Sequence changes in a minibinder against a Halomonas RNA 2',3'-cyclic phosphodiesterase

The target was the RNA 2',3'-cyclic phosphodiesterase of Halomonas, with the sequence: MRLFLALVPPPALRRRLGVLADTAQSRCGGRRMPDDSVHLTLAFLGEQPDARATAIADWLTRFTLLPGRWRLDRWGQFRRPGIVWVGGAEPDPALVGLQHQLWEGLERLGVEGRPERFVPHVTLLRRAARPPGQDLPAVSLDWTYSRIELIRSTVTPRGSHYACLARTPGPHPGVSADGRGEEGR

The starting design was a 70-residue minibinder: SEDDMSTKEQKELFKSYDKELKKLDKERKKAGGKRRKEIEKLMNYTDDPINVLFQILIQKGQEKDLNEPA

The two are predicted to dock like this:
Amino acid sequence: MRLFLALVPPPALRRRLGVLADTAQSRCGGRRMPDDSVHLTLAFLGEQPDARATAIADWLTRFTLLPGRWRLDRWGQFRRPGIVWVGGAEPDPALVGLQHQLWEGLERLGVEGRPERFVPHVTLLRRAARPPGQDLPAVSLDWTYSRIELIRSTVTPRGSHYACLARTPGPHPGVSADGRGEEGR
Amino acid sequence: SEDDMSTKEQKELFKSYDKELKKLDKERKKAGGKRRKEIEKLMNYTDDPINVLFQILIQKGQEKDLNEPA
């Protein structure tokens, strides 16, 4: 099964990313990511045998994640696939550290393909006809995160379908998510 | 599968799928009704390996080569 590890935006942030995606699509063209498909990929695992997928899922339910915060402040692109994304000016040190921790565990489970570089990004469009120009609105979003999801990806006649197979435990009482209030489940 | 290929082969396959997808999109714009929906389905199945190859190449630090103008 094809797998990746991700942060999934909470509902309020998802709605704000959707507004940016609508604006970007009107200016750049291409295919807009569905709101329920918007995410930050922490690790792309590729095709994995079912037995390894079970081991990864079980490991993830024991992976303790401290709540964190990621600031999104710019548009970006990957030009050839026509990907338009939002992200940060520099790789966030906490996300880089988290990505390293995940890959240490994944390698012990026999997952190959540990990256040489990590470029945190949230894809909003694919196959865009035009790059993101200066006419796009400024990006100023904060993403408070507390859970990592293991997601299975499948192709359908209507596009990619994502299903959550496992997630990290919730935060313990008294753990702060950068002083933000309750974020929901 | 795409995962077992060399980096050079992965880049070449990515370009081949990208070219095919652009051809299908041109045909989609000319088509209507049931034929257009059939082409859209083919485009979704063609787009899937593009996304897979893109994720593999980005993890290999090849994102700069993917930023070259189309």

All structures and outcomes described here were computed, so the comparisons reflect predictions rather than measured affinities.

In the first round, the binder carrying aspartate 48 to proline was predicted to fall far short of the starting design. Asp48, in the second helix, had formed a salt bridge with target Arg2 and rested against target Val155. With proline, the binder could not be placed reliably. Proline lacks both the charge and the backbone NH that sustains a helix, so either loss may have been responsible. The starting design remained the parent sequence.

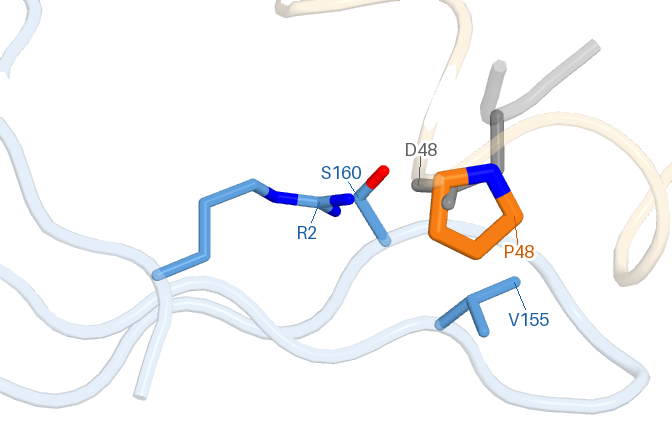
Aspartate 48 to proline, overlaid on the parent's pose near target Arg2, Val155 and Ser160, with the old side chain gray, the new one orange and target residues blue. These views use one predicted model apiece and draw its polar contacts as dashes; the discussion ignores those that don't recur across predictions.

The second round changed phenylalanine 14 to tryptophan, and according to the prediction the variant bound about as well as the parent sequence. From the first helix, either ring lay against target Arg80 and Pro81, suggesting that the larger one added little to this loop contact. Binder Asp47 gained a salt bridge with target Arg31 without evident benefit, and Phe14 was kept.

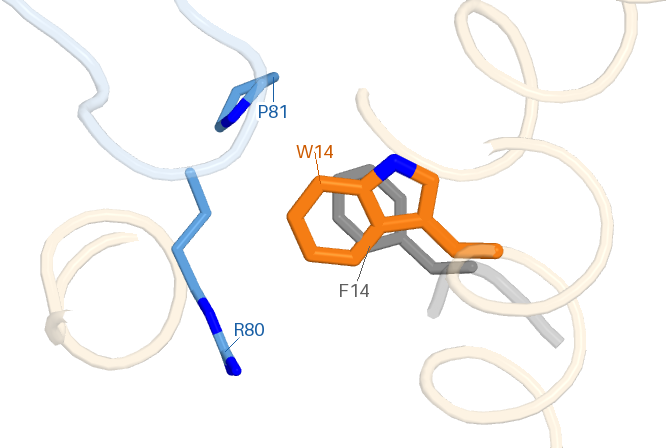
Phenylalanine 14 to tryptophan, beside target Arg80 and Pro81.

With phenylalanine 14 changed to asparagine in the third round, computed binding compared very unfavorably with that of the parent sequence. No dependable model of the complex emerged. Since tryptophan had been tolerated, the likely explanation was that a small polar amide could not replace a broad aromatic face against target Arg80 and Pro81. The change was discarded.

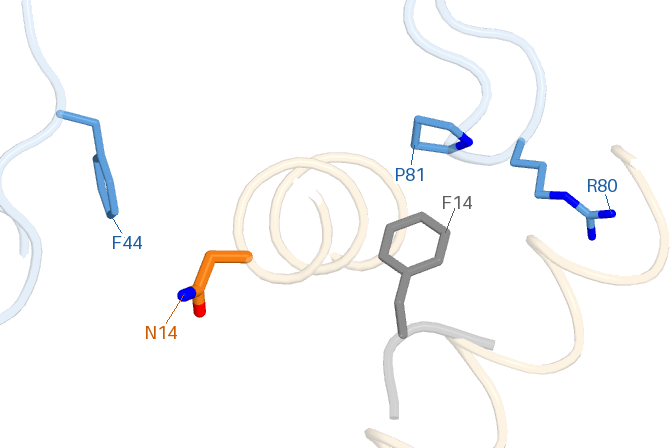
Phenylalanine 14 to asparagine, overlaid on the parent's pose, with target Phe44, Arg80 and Pro81.

The fourth round combined asparagine 44 to leucine with glutamate 68 to methionine, and modeling suggested a large loss of affinity. In the second helix, Asn44 had hydrogen-bonded to the backbone of target Pro157, whereas leucine merely leaned on target Arg158 and Gly159. In the binder's tail, methionine only grazed target Arg80, with which Glu68 had formed a salt bridge. The backbone bond between binder Gln59 and target Glu116 also disappeared. Both changes removed a polar interaction, so neither could be singled out, and neither was kept.

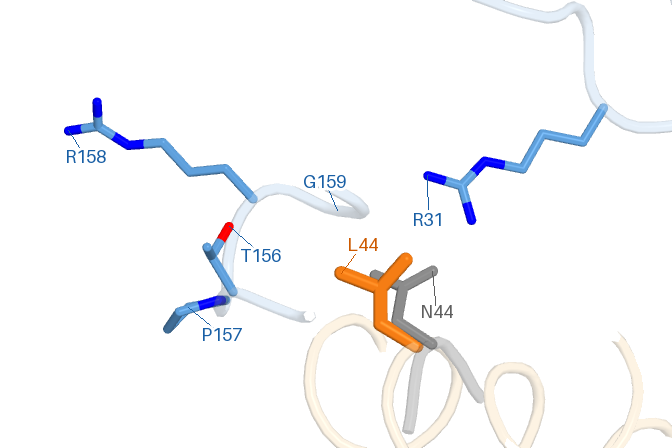
Asparagine 44 to leucine, near target Arg31 and the segment from Thr156 to Gly159.

In the fifth round, the variant with glutamine 55 to histidine and isoleucine 58 to leucine showed much better predicted binding. Both positions lay in the second helix. His55 stayed against target Phe44, while Leu58 kept the contact with target Phe78 and also reached Val119. Binder Phe54 now met target His121, and binder Gln59 gained a backbone bond to target Arg117 while losing its bond to Gly113. An imidazole ring may suit the neighboring aromatic surface, and leucine generally favors helices more than isoleucine does, but their contributions were not separated. This variant became the parent sequence.

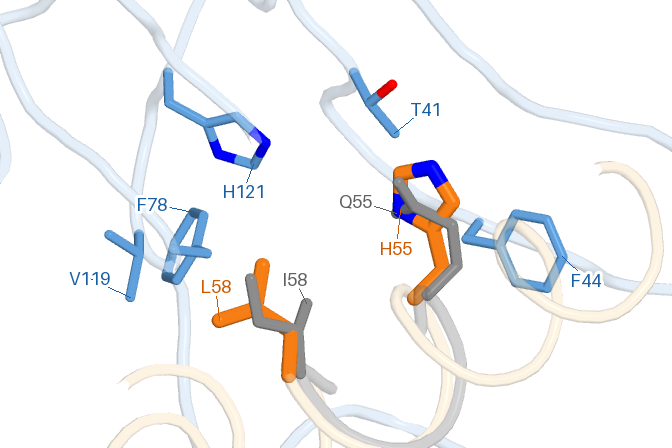
Glutamine 55 to histidine and isoleucine 58 to leucine, among target Thr41, Phe44, Phe78, Val119 and His121.

The sixth round paired asparagine 44 to aspartate with asparagine 67 to tyrosine, giving a variant expected to bind far more weakly than the new parent. Asp44 left the target's Pro157 loop for a salt bridge with Arg31. In the third helix, Tyr67 engaged target Arg80, giving up asparagine's contact with Phe78 and its bond to the Arg79 backbone. The recently gained contacts with target His121 and Val119 vanished too, suggesting a disturbance that spread along the interface. Both changes were dropped.

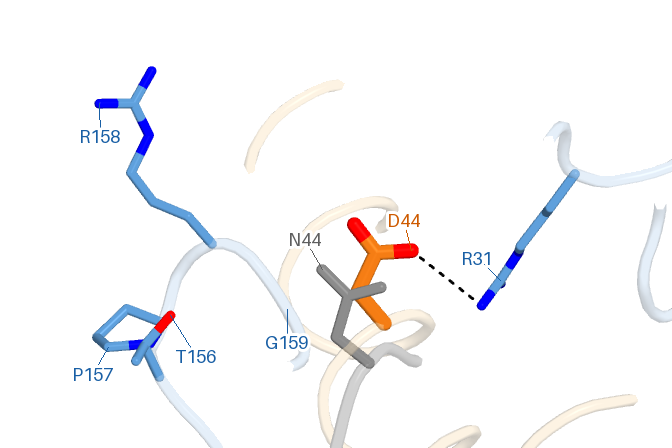
Asparagine 44 to aspartate, with target Arg31 and Thr156 through Gly159.

In the seventh round, the binder carrying asparagine 44 to aspartate and alanine 70 to valine underperformed the parent sequence in predicted binding. Asp44 formed salt bridges with target Arg31 and Arg127, and the terminal valine settled against target Arg80, which alanine had only brushed. However, binder positions 41 and 44 both lost contact with target Pro157. The added charge pairs may not have compensated for releasing that loop, although aspartate was never tested alone. The parent was retained.

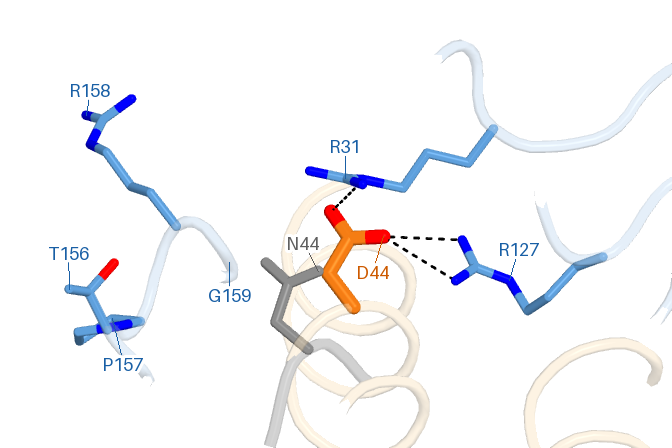
Asparagine 44 to aspartate, with target Arg31, Arg127 and the loop around Pro157.

The eighth round changed asparagine 44 to glutamine and valine 52 to phenylalanine, and by prediction the variant bound far worse than the parent sequence. Its position on the target was too uncertain to assign contacts. Val52, in the second helix, had fitted against target Arg2 and Phe44, where a phenyl ring may have been too bulky. Equally, the longer glutamine may have misplaced the amide that bonded to target Pro157. Neither change was carried forward.

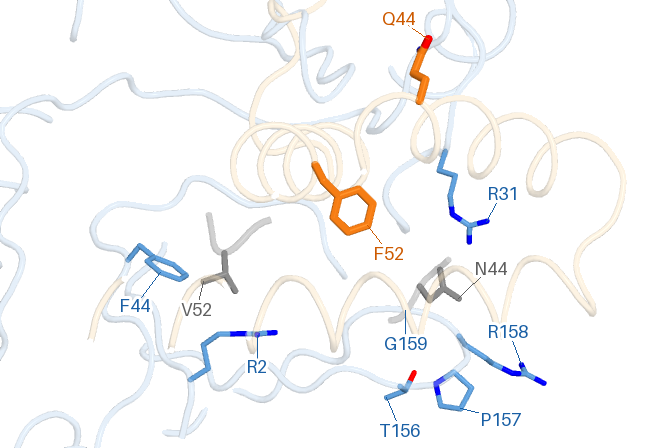
Asparagine 44 to glutamine and valine 52 to phenylalanine, overlaid on the parent's pose near target Arg2, Arg31, Phe44 and Pro157.

The ninth round introduced lysine 15 to arginine and glutamate 40 to isoleucine, and computationally this binder bound comparably to the parent sequence. Lys15, in the first helix, had touched target Arg80, and arginine left a positive charge close to that like-charged residue. Glu40, in the second helix, had scarcely reached target Pro157, and isoleucine found no lasting partner. Both positions appeared peripheral, and the parent was unchanged.

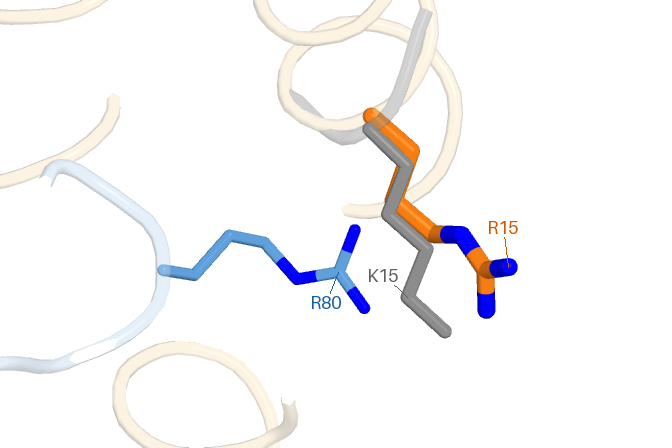
Lysine 15 to arginine, beside target Arg80.

In the tenth round, modeling suggested that, on changing aspartate 65 to phenylalanine, the binder gained affinity. Asp65, in the third helix, had made only glancing contact with target Arg80, whereas Phe65 lay against it and hydrogen-bonded to it through the binder backbone. Binder Glu68 added a backbone bond and a salt bridge to the same arginine, while binder Asp18 lost its bridge there. Arginine offers a flat guanidinium group and an aliphatic stem as well as charge, and the ring plausibly used this surface to help seat the binder's tail. The variant became the parent sequence.

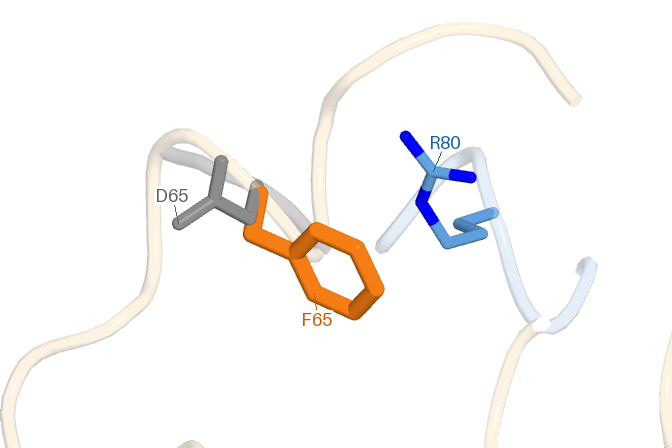
Aspartate 65 to phenylalanine, beside target Arg80.

In the eleventh round, the variant with serine 16 to lysine and glutamine 59 to asparagine showed essentially unchanged predicted binding. Position 16, in the first helix, made no persistent target contact in either form. In the second helix, the shorter Asn59 lost the hydrogen bond to the backbone of target Phe44 but kept the contact with Pro115 and the backbone bonds to Glu116 and Arg117. The pair was not adopted.

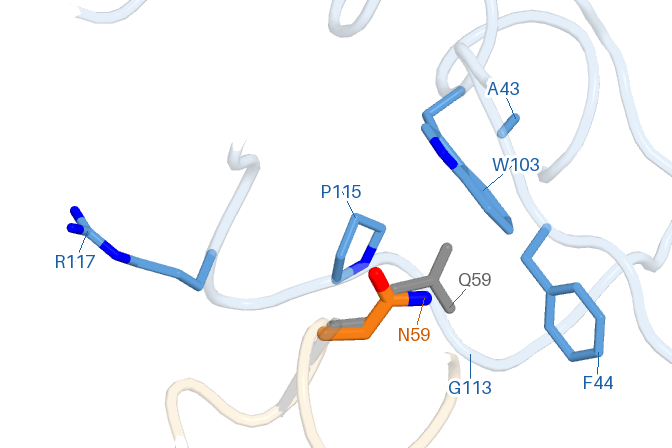
Glutamine 59 to asparagine, among target Phe44, Trp103, Pro115 and Arg117.

The twelfth round tested glutamine 59 to asparagine alone, and binding was expected to be on par with the parent sequence. Again the bond to target Phe44 was lost while the contacts from Pro115 to Arg117 survived, and binder Asn67 regained its bond to the backbone of target Arg79. The tolerance probably arose because main-chain pairing depends little on side-chain length. The parent stayed as it was.

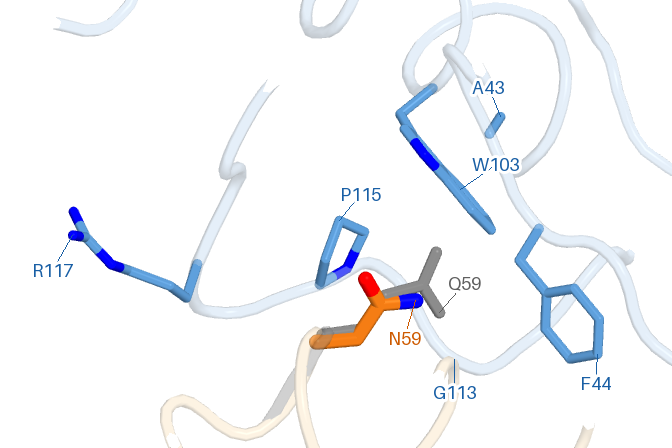
Glutamine 59 to asparagine, with target Ala43, Phe44, Gly113, Pro115 and Arg117.

In the thirteenth round, the binder carrying glutamate 63 to glutamine was predicted to match the parent sequence. This third-helix residue lost its salt bridge with target Arg117 but still lay along that side chain and now touched target Val119. Binder Gln59 lost its backbone bond to the same arginine. Either the charge pair contributed little or the new packing offset its loss. Glu63 was kept.

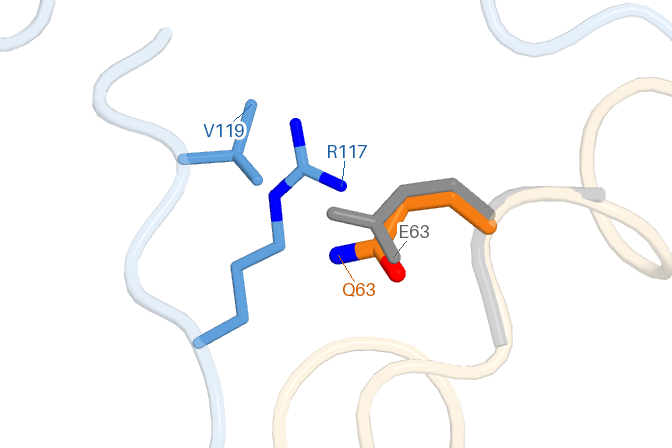
Glutamate 63 to glutamine, near target Arg117 and Val119.

The fourteenth round combined lysine 41 to glutamate with phenylalanine 54 to tyrosine, and according to the prediction the variant bound much like the parent sequence. In the second helix, position 41 rested on target Pro157 with either charge. Tyr54 remained against target Phe78 and Ile83, lost contact with Pro81 and hydrogen-bonded to His121. This looked like an even exchange of packing for a polar bond, and neither change was retained.

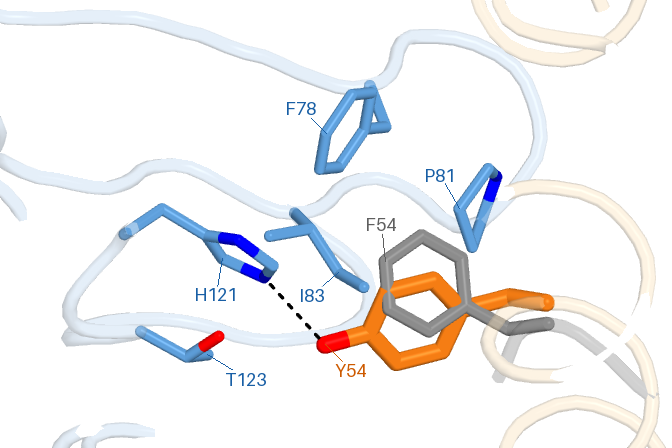
Phenylalanine 54 to tyrosine, among target Phe78, Pro81, Ile83, His121 and Thr123.

The fifteenth round joined proline 49 to leucine with glutamine 59 to asparagine, and computed binding compared favorably with that of the parent sequence. Pro49 had made no stable target contact, and Leu49 only skimmed target Val155. Asn59 bonded to the backbone of target Phe44 and touched Pro115, but lacked the backbone bonds to Glu116 and Arg117. Elsewhere, binder Asp3 reached target Gly46 and Glu47, binder Asp18 regained its bridge to target Arg80, and binder Lys41 and Asn44 left target Pro157. Because Asn59 alone had been neutral, the gain pointed to Leu49, by itself or together with Asn59. Its direct contacts did not explain the result, though removing a proline may have relaxed the second helix. Both changes were kept.

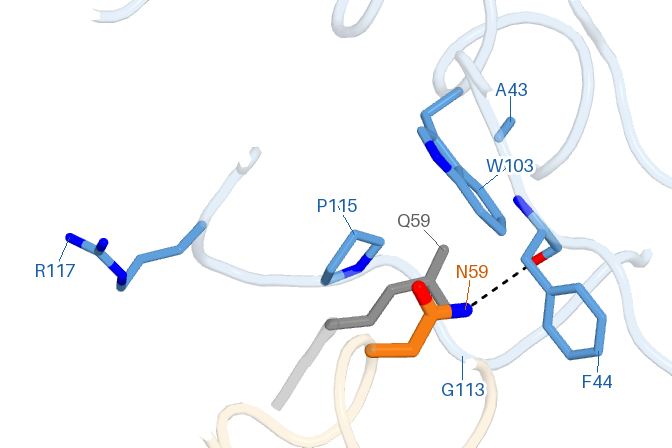
Glutamine 59 to asparagine, near target Phe44, Trp103, Gly113, Pro115 and Arg117.

This variant was the best overall, with a confidently modeled interface and far better predicted binding than the starting design. It carried Leu49, His55, Leu58, Asn59 and Phe65: SEDDMSTKEQKELFKSYDKELKKLDKERKKAGGKRRKEIEKLMNYTDDLINVLFHILLNKGQEKFLNEPA

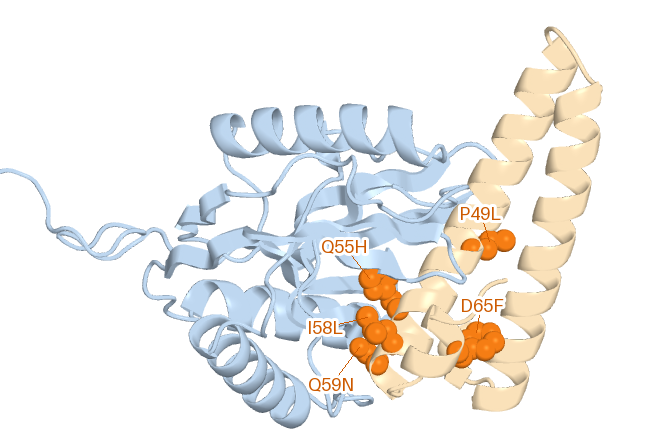
The whole final complex, with the target pale blue, the binder pale orange and side chains that differ from the start as orange spheres.

Taken together, the predictions favored a second helix presenting rings and nonpolar side chains to the target's strands: Phe54 against Phe78, Ile83 and His121, His55 against Phe44, Leu58 against Phe78, and a compact Val52 beside Arg2. Earlier in that helix, the best design met the target's arginines with polar groups, as Asp47 and Asp48 bridged to Arg31 and Arg126, and Asn44 hydrogen-bonded to Arg31 and Arg127. Around target Arg80, the predictions favored aromatic residues at binder positions 14 and 65, accompanied by the acidic Asp18 and Glu68 and by backbone bonds from the binder's C-terminal end. Binder positions 15, 16, 40, 41, 59 and 63 tolerated the substitutions tried, as did position 54 with tyrosine. The predictions argued against proline at binder positions 48 and 49 and a small polar residue at 14. They also cautioned against replacing Asn44, enlarging Val52 or Asn67, and neutralizing Glu68, although those changes were tested only in pairs.